The target is the adenylate kinase isoenzyme 6 homolog from Eimeriidae.

Target sequence: MQRRPNILVTGTPGVGKTTFCQQLAEDLDLEHINVGKLISDESLFQEWDDELKCSIFDEDKVADRLNELLSSGGKLVDFHSCDFMEPSWFALVFVLRAETHIIYDRLAARHYSESKIQENVQSEIFQVLLDEATETFGEEKVTQLQSNVMDDLTTNIAVATQKYQAALGVACGQ

Starting binder sequence: SKKQVVVFIGRGKVMVYLVYADGRIKKFGSFKVKRSEPKPREALKRRLEEAIREAKREVGEDAEVIIIHLDQ

Here is the predicted structure of the unmutated complex.
């Protein structure tokens, strides 16, 4: 009997990943791993960069930690970067998308600076995260989900639930 | 209507896109600079300059270069 499948959820900041992941993890009894929080809580950073007055996450440390966490299955991983992850970790990858004016409004409500808002809007226009996920995991594992309005959350949960149950059936031998 | 080379930089990687005068967008390429390289910032600068030159040869030498920083 194989372990329960793992899910990756990614997308540009402002598409609503956290809300989707919280609801899906609750519905499917999955452990939600917010990688941004994981990096902060476990100090998975490279050396501090005094010139920039910031730190960047250490892909090797994060990958090592995720490899450990994902080995038991039943995890839902949430992050805005995925090209350092192993394709074999996940049975399903969801890329949330949103119209640029919606991303703008959501980030403005979070009090992002105008420059940070524009950087994320441009990232979504150029489909940076979708391309990253597709190149890393292949088109067959990737499902795009539109996340513009409240009804989308319900629809997206239903789609993800159906795909998870199908993957679970394969993992358990049906 | 302006030709552009749009470069996304962050999280140890670079992604380069071409924007043609008619508004078409094409991914030109991407690369990573590992922290294990000797002088990774110098390697990043060198490879970035080379990628921009190659991108301009394809989209147009007069293309505007725009740098966009990714969130960590």
């Amino acid at each position: 009997m194989q372990r329960r499948p793992n899910i990756l959820v990614t997308g540009t900041p402002g598409v609503g990943k956290t809300t989707f992941c919280q609801q899906l993890a609750e519905d499917l009894d999955l452990e939600h791993i917010n990688v941004g929080k994981l990096i902060s809580d476990e100090s998975l950073f490279q050396e501090w960069d005094d010139e920039l007055k910031c730190s960047i996450f250490d892909e090797d440390k994060v990958a090592d930690r995720l490899n450990e966490l994902l080995s038991s299955g039943g995890k839902l991983v949430d992050f805005h970067s995925c090209d350092f992850m192993e394709p074999s970790w996940f049975a399903l990858v969801f890329v949330l998308r949103a119209e640029t004016h919606i991303i703008y409004d959501r980030l403005a409500a979070r009090h992002y600076s105008e420059s940070k808002i524009q950087e994320n809007v441009q990232s979504e226009i150029f489909q940076v995260l979708l391309d990253e996920a597709t190149e890393t995991f292949g088109e067959e594992k990737v499902t795009q989900l539109q996340s513009n309005v409240m009804d989308d959350l319900t629809t997206n949960i239903a789609v993800a639930t159906q795909k998870y149950q199908a993957a679970l059936g394969v993992a358990c031998g049906q | 209507s302006k030709k552009q080379v749009v470069v996304f930089i962050g999280r140890g990687k670079v992604m380069v896109y071409l924007v043609y005068a008619d508004g078409r967008i094409k991914k030109f390429g991407s690369f990573k600079v590992k922290r294990s390289e000797p002088k990774p910032r110098e390697a990043l600068k060198r490879r970035l300059e080379e990628a921009i030159r190659e991108a301009k040869r394809e989209v147009g030498e007069d293309a505007e270069v725009i740098i966009i920083h990714l969130d960590q």

All structures and binding effects here are predicted by computation, not measured in a laboratory.

## Mutant 1

Q: The binder's Val19 touches the target's Phe126, its Lys32 pairs with Glu59 and Asp83, and its Ile68 meets Glu119 and Gln122. How would binding shift with phenylalanine, valine and lysine in their respective places?

A: It is predicted to weaken greatly, leaving no reliable complex. Lost salt bridges may contribute, but the swaps cannot be separated.

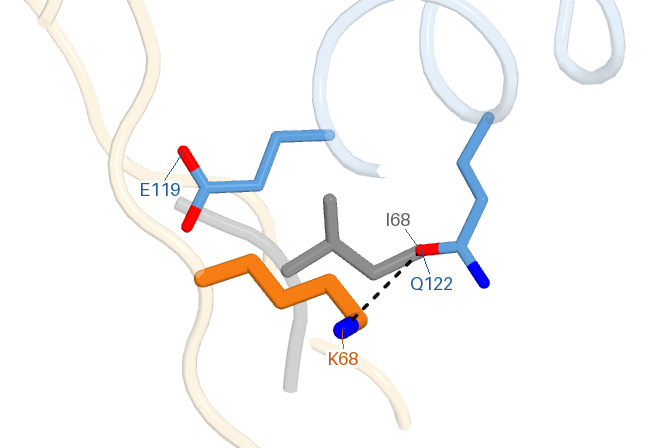
Lysine in place of Ile68 near Glu119 and Gln122, with old side chains gray, new ones orange and target residues blue. These views use one predicted model apiece and draw its polar contacts as dashes; the text follows the consensus of the predictions, so the two can differ.

## Mutant 2

Q: Arg11 contacts the target's Phe57, His80 and Ser81, Leu70 grazes Ser123, and Gln72 touches Ile56. Is a mutant with lysines at 11 and 70 and histidine at 72 predicted to bind better?

A: No, worse. Both lysines form salt bridges, but the binder's Lys13 and Arg41 each lose one, and position 11 leaves the target's His80. New charge pairs may merely replace old ones.

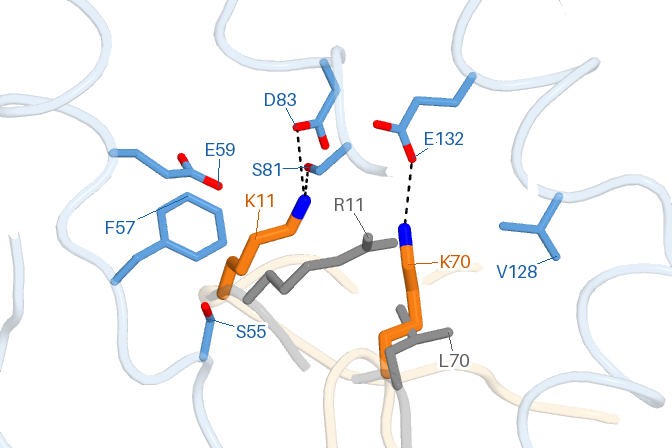
Lysines in place of Arg11 and Leu70, with Phe57, Glu59, Asp83 and Glu132.

## Mutant 3

Q: Lys13 pairs with the target's Asp83 and Glu132, and Val19 touches Phe126. Would glutamate in place of Lys13 and isoleucine in place of Val19 leave binding unaffected?

A: No, predicted binding drops sharply, with no dependable placement. Repulsion between Glu13 and the target's acids is plausible, though Ile19 may contribute.

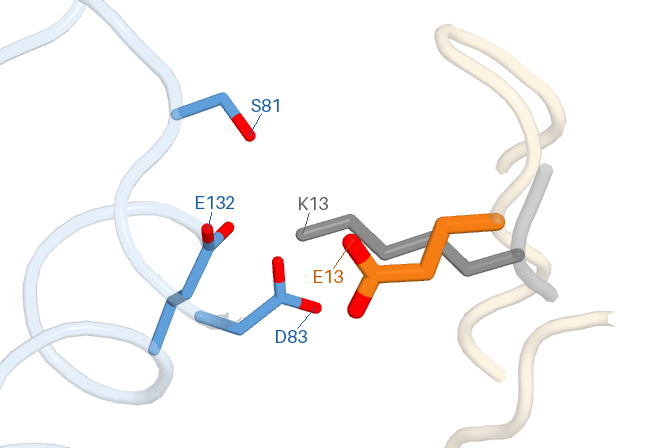
Glutamate in place of Lys13, near Asp83 and Glu132.

## Mutant 4

Q: Asp71 pairs with the target's Lys116 but lies near the like-charged Glu119. What would glutamate in its place do to complex formation?

A: It is predicted to favor it, and this mutant becomes the parent sequence. Glu71 rests against the target's Pro13 and His80 and hydrogen-bonds to Tyr112 and Asn120. The extra methylene probably lets it reach these partners and escape Glu119.

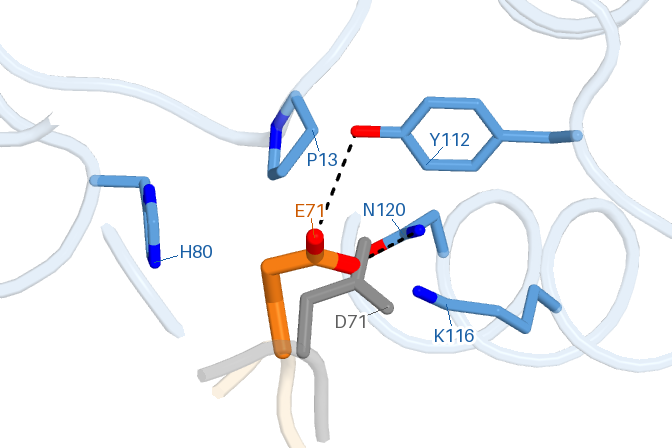
Glutamate in place of Asp71, with Pro13, His80, Tyr112, Lys116 and Asn120.

## Mutant 5

Q: Arg11 now touches the target's Ile56 and Phe57 and hydrogen-bonds to Ser81, while Arg35 bonds to Gln46. Would valine in place of Arg11 and tyrosine in place of Arg35 be preferred over the parent sequence?

A: No, the parent is predicted to bind better. Both newcomers touch the target's Ile56, but the hydrogen bonds vanish, suggesting that nonpolar contact cannot replace them.

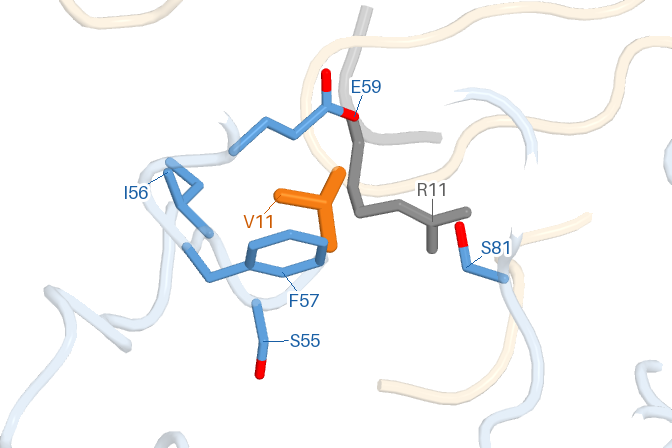
Valine in place of Arg11, with Ile56, Phe57 and Ser81.

## Mutant 6

Q: Phe8 nestles among the target's Gln122, Ser123, Phe126 and Val128, and Lys27 pairs with Glu135. How would binding shift with leucine in place of Phe8 and arginine in place of Lys27?

A: It is expected to weaken greatly, and no credible complex emerges. Arginine keeps the charge, so suspicion falls, without proof, on the lost ring.

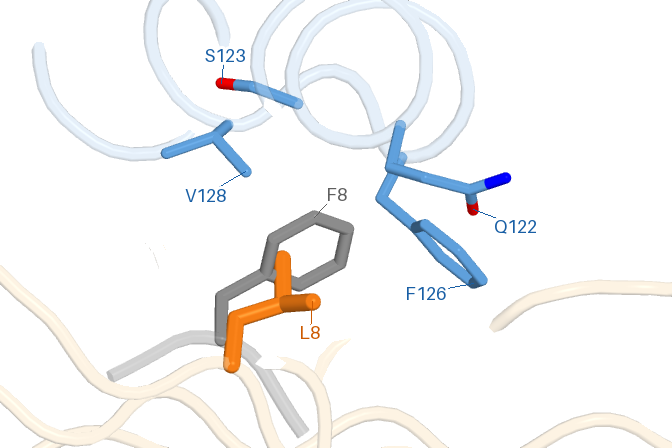
Leucine in place of Phe8, with Gln122, Ser123, Phe126 and Val128.

## Mutant 7

Q: Is tryptophan in place of Arg11, which contacts the target's Ile56, Phe57 and Ser81, predicted to make a better binder?

A: No, a far worse one. Trp11 engages the target's His80, the binder shifts, and its Glu71 loses Pro13, His80 and Asn120. The rigid ring apparently fits poorly where flexible arginine sat.

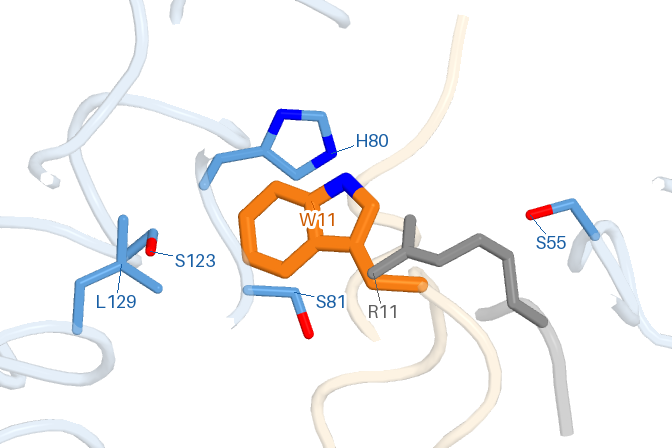
Tryptophan in place of Arg11 near His80 and Ser81, with the old binder laid onto the new pose.

## Mutant 8

Q: Lys32 pairs with the target's Glu59 and Asp83, and Glu71 bonds to Tyr112 and Asn120. Would glutamine in place of Lys32 and proline in place of Glu71 leave binding unaffected?

A: No, predicted binding drops. Gln32 makes only a hydrogen bond to the target's Glu59, while Pro71 touches Pro13 and His80 without bonding. Either polar loss could matter.

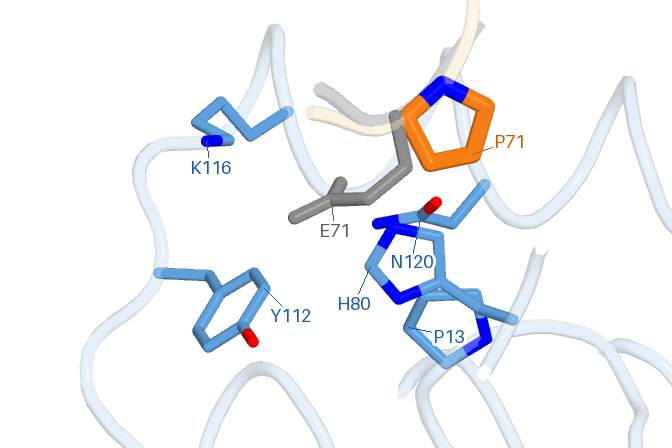
Proline in place of Glu71, with Pro13, His80, Tyr112 and Asn120.

## Mutant 9

Q: What would histidine in place of Phe8, the residue beside the target's Phe126 and Val128, do to complex formation?

A: It is predicted to disfavor it strongly, leaving no trustworthy arrangement. This lone swap suggests that a smaller, polar ring cannot satisfy the largely hydrophobic patch.

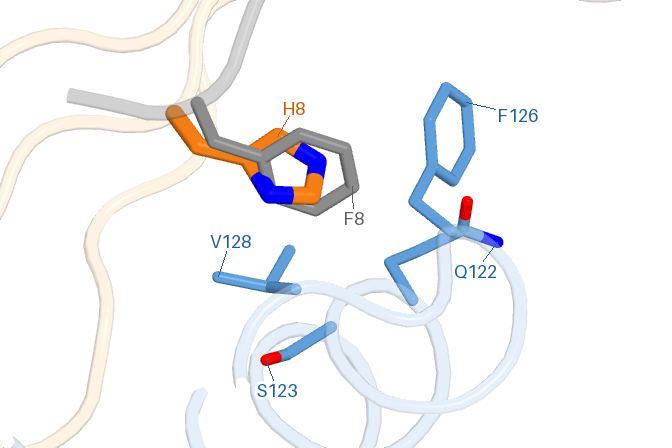
Histidine in place of Phe8, with Gln122, Ser123, Phe126 and Val128.

## Mutant 10

Q: Lys32 pairs with the target's Glu59 and Asp83, and Glu71 reaches Tyr112 and Asn120. Would arginine in place of Lys32 and aspartate in place of Glu71 be preferred?

A: No, the parent sequence is predicted to bind better. Arg32 keeps both salt bridges, but Asp71 retreats to the target's Lys116. Given mutant 4, the shorter acid is the likely cause.

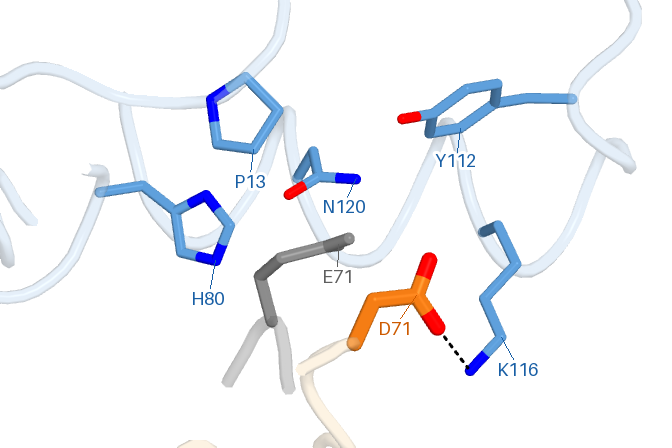
Aspartate in place of Glu71, with Tyr112, Lys116 and Asn120.

## Mutant 11

Q: The backbone of Gln72 hydrogen-bonds to the target's His80. How would binding shift with histidine in place of Gln72?

A: It is predicted to weaken greatly. His72 touches and bonds to the target's His80, but the binder's Glu71 loses Pro13 and Asn120. The ring may pull its neighbor out of position.

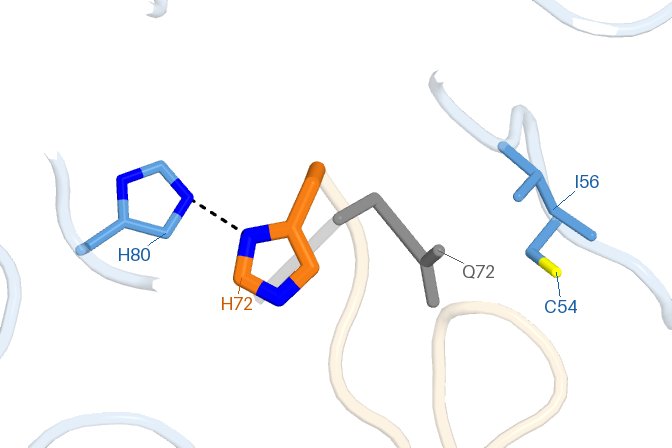
Histidine in place of Gln72, with Cys54, Ile56 and His80.

## Mutant 12

Q: Lys13 pairs with the target's Asp83 and Glu132, Ile25 touches Phe126, and Lys27 pairs with Glu135. Is a mutant with tyrosine, valine and arginine in their respective places predicted to bind better?

A: No, far worse, with no convincing complex. As in mutant 3, position 13 loses its positive charge, but neither mutant isolates that change.

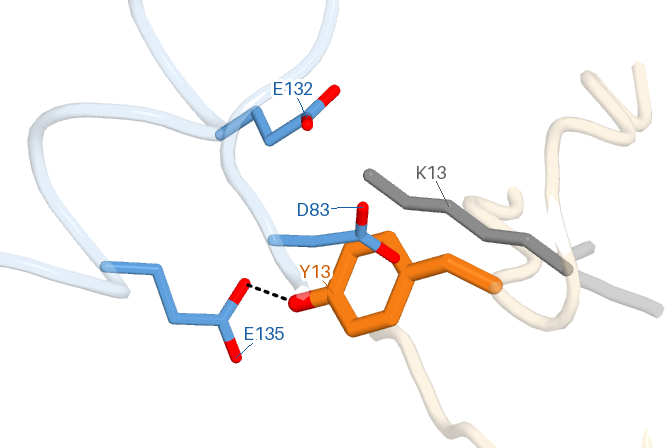
Tyrosine in place of Lys13, with Asp83, Glu132 and Glu135.

## Mutant 13

Q: Gly10 has no steady partner, and Ile68 touches the target's Glu119 and Gln122. Would arginine in place of Gly10 and valine in place of Ile68 leave binding unaffected?

A: No, predicted binding rises, and both swaps enter the parent sequence. Arg10 bonds to the target's Ser81 and pairs with Asp83 and Glu132, while Val68 keeps only Glu119. Added positive charge among acids probably helps, though valine's share is unknown.

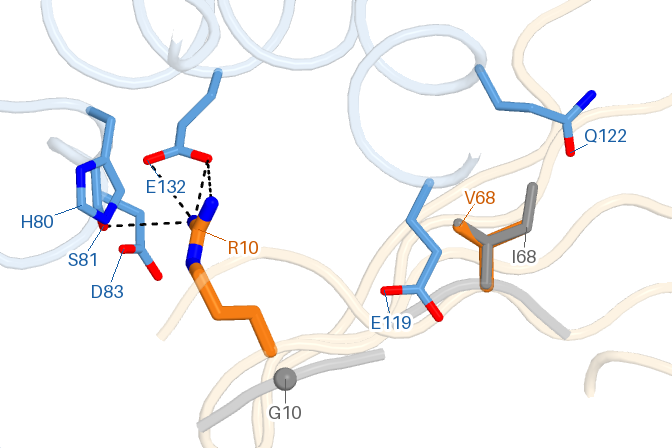
Arginine in place of Gly10 and valine in place of Ile68, with Ser81, Asp83, Glu119 and Glu132.

## Mutant 14

Q: Phe8 fills the target's Phe126 patch, Arg35 bonds to Gln46, and Leu70 brushes Ser123 and Val128. What would methionine, histidine and glutamine in their respective places do to complex formation?

A: They are predicted to disfavor it strongly. His35 keeps the target's Gln46 and Gln70 makes little contact, while Met8 loses Ser123 and Val128. Again, phenylalanine's broad nonpolar face may be missed.

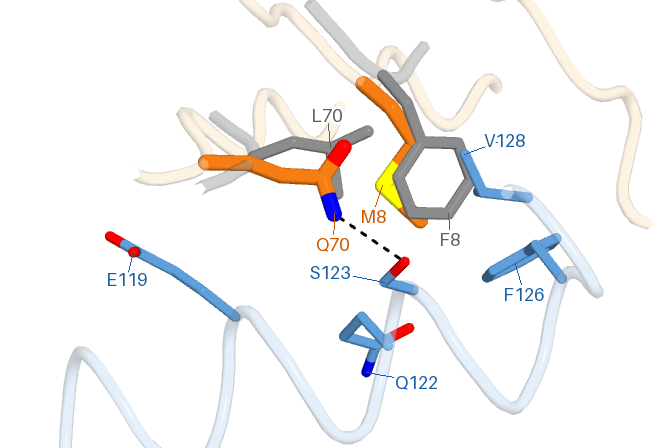
Methionine in place of Phe8 and glutamine in place of Leu70, with Ser123, Phe126 and Val128.

## Mutant 15

Q: Arg10 pairs with the target's Asp83 and Glu132, Ile25 touches Phe126, and Leu70 skims Ser123 and Val128. Would tyrosine, glutamate and alanine in their respective places be preferred?

A: No, the parent sequence is predicted to bind far better, and the mutant finds no reliable placement. Removing a cation from the acids and putting charge beside the target's Phe126 could both hurt.

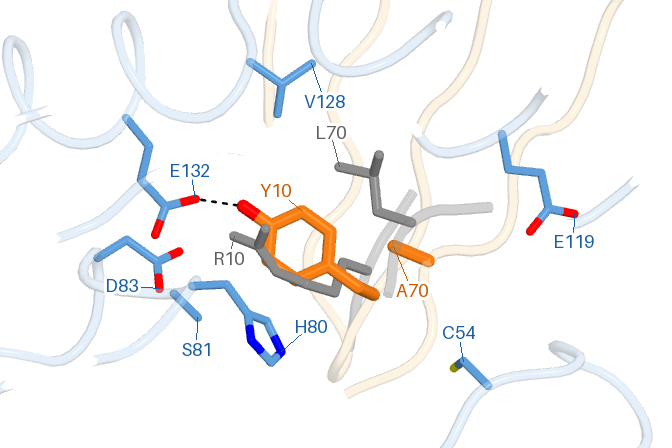
Tyrosine in place of Arg10 and alanine in place of Leu70, with Asp83, Val128 and Glu132.

## Mutant 16

Q: Val6 and Ile25 touch the target's Phe126, and Arg10 engages Ser81, Asp83 and Glu132. How would binding shift with phenylalanine at 6, leucine at 10 and valine at 25?

A: It is expected to weaken greatly. The binder moves, and although Phe6 and Val25 still meet the target's Phe126, Leu10 only grazes Ser81. Lost salt bridges or added bulk may be responsible.

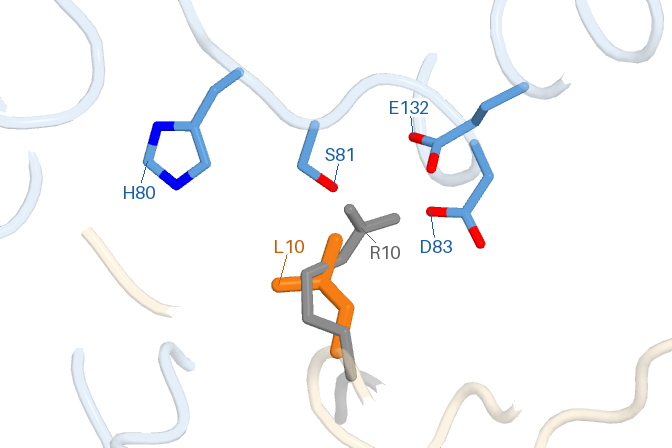
Leucine in place of Arg10, with Ser81, Asp83 and Glu132.

## Mutant 17

Q: Lys27 pairs with the target's Glu135, Arg41 pairs with Asp49 and Glu51, and Ala43 has no steady partner. Is a mutant with histidine, glutamate and valine in their respective places predicted to bind better?

A: Yes, and all three swaps are kept. His27 leans against the target's Asp131, and the binder's Lys13 moves from Asp83 to Glu135. Glu41 and Val43 make no lasting contact. With several salt bridges lost, the contacts do not readily explain the gain.

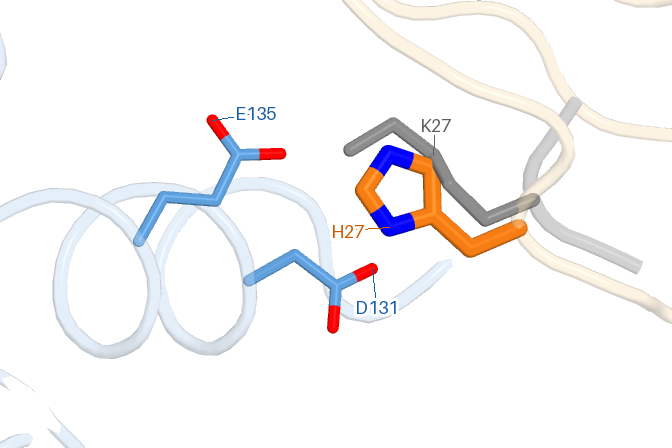
Histidine in place of Lys27, with Asp131 and Glu135.

## What the target wants

Mutant 17 is the best design, predicted to bind far better than the start through a confidently modelled interface.

Final sequence: SKKQVVVFIRRGKVMVYLVYADGRIKHFGSFKVKRSEPKPEEVLKRRLEEAIREAKREVGEDAEVIIVHLEQ

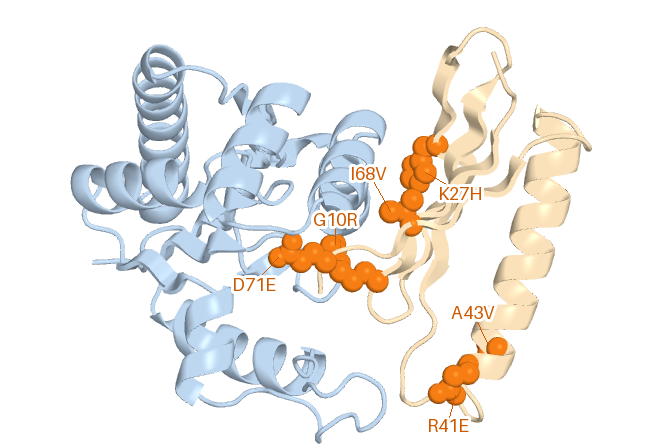
The final complex, with the target pale blue, the binder pale orange and side chains that differ from the start as orange spheres.

The predictions favor a hydrophobic sheet face against the target's Phe126 and Val128, built from the binder's Phe8 with Val6, Tyr17, Val19 and Ile25. They also favor long, positive side chains facing the target's acids: Arg10 at Glu132, Lys13 at Glu135, and Arg11 and Lys32 at Glu59 and Asp83. Position 71 does best as glutamate, long enough to bond to the target's Tyr112 and Asn120.

The clearest swaps to avoid, each predicted to hurt badly alone, are histidine at 8 or 72 and tryptophan at 11. Mutants that remove positive charge from 10, 13 or 32 also fare poorly, though always alongside other swaps. The salt bridges of Lys27 and Arg41 appear dispensable.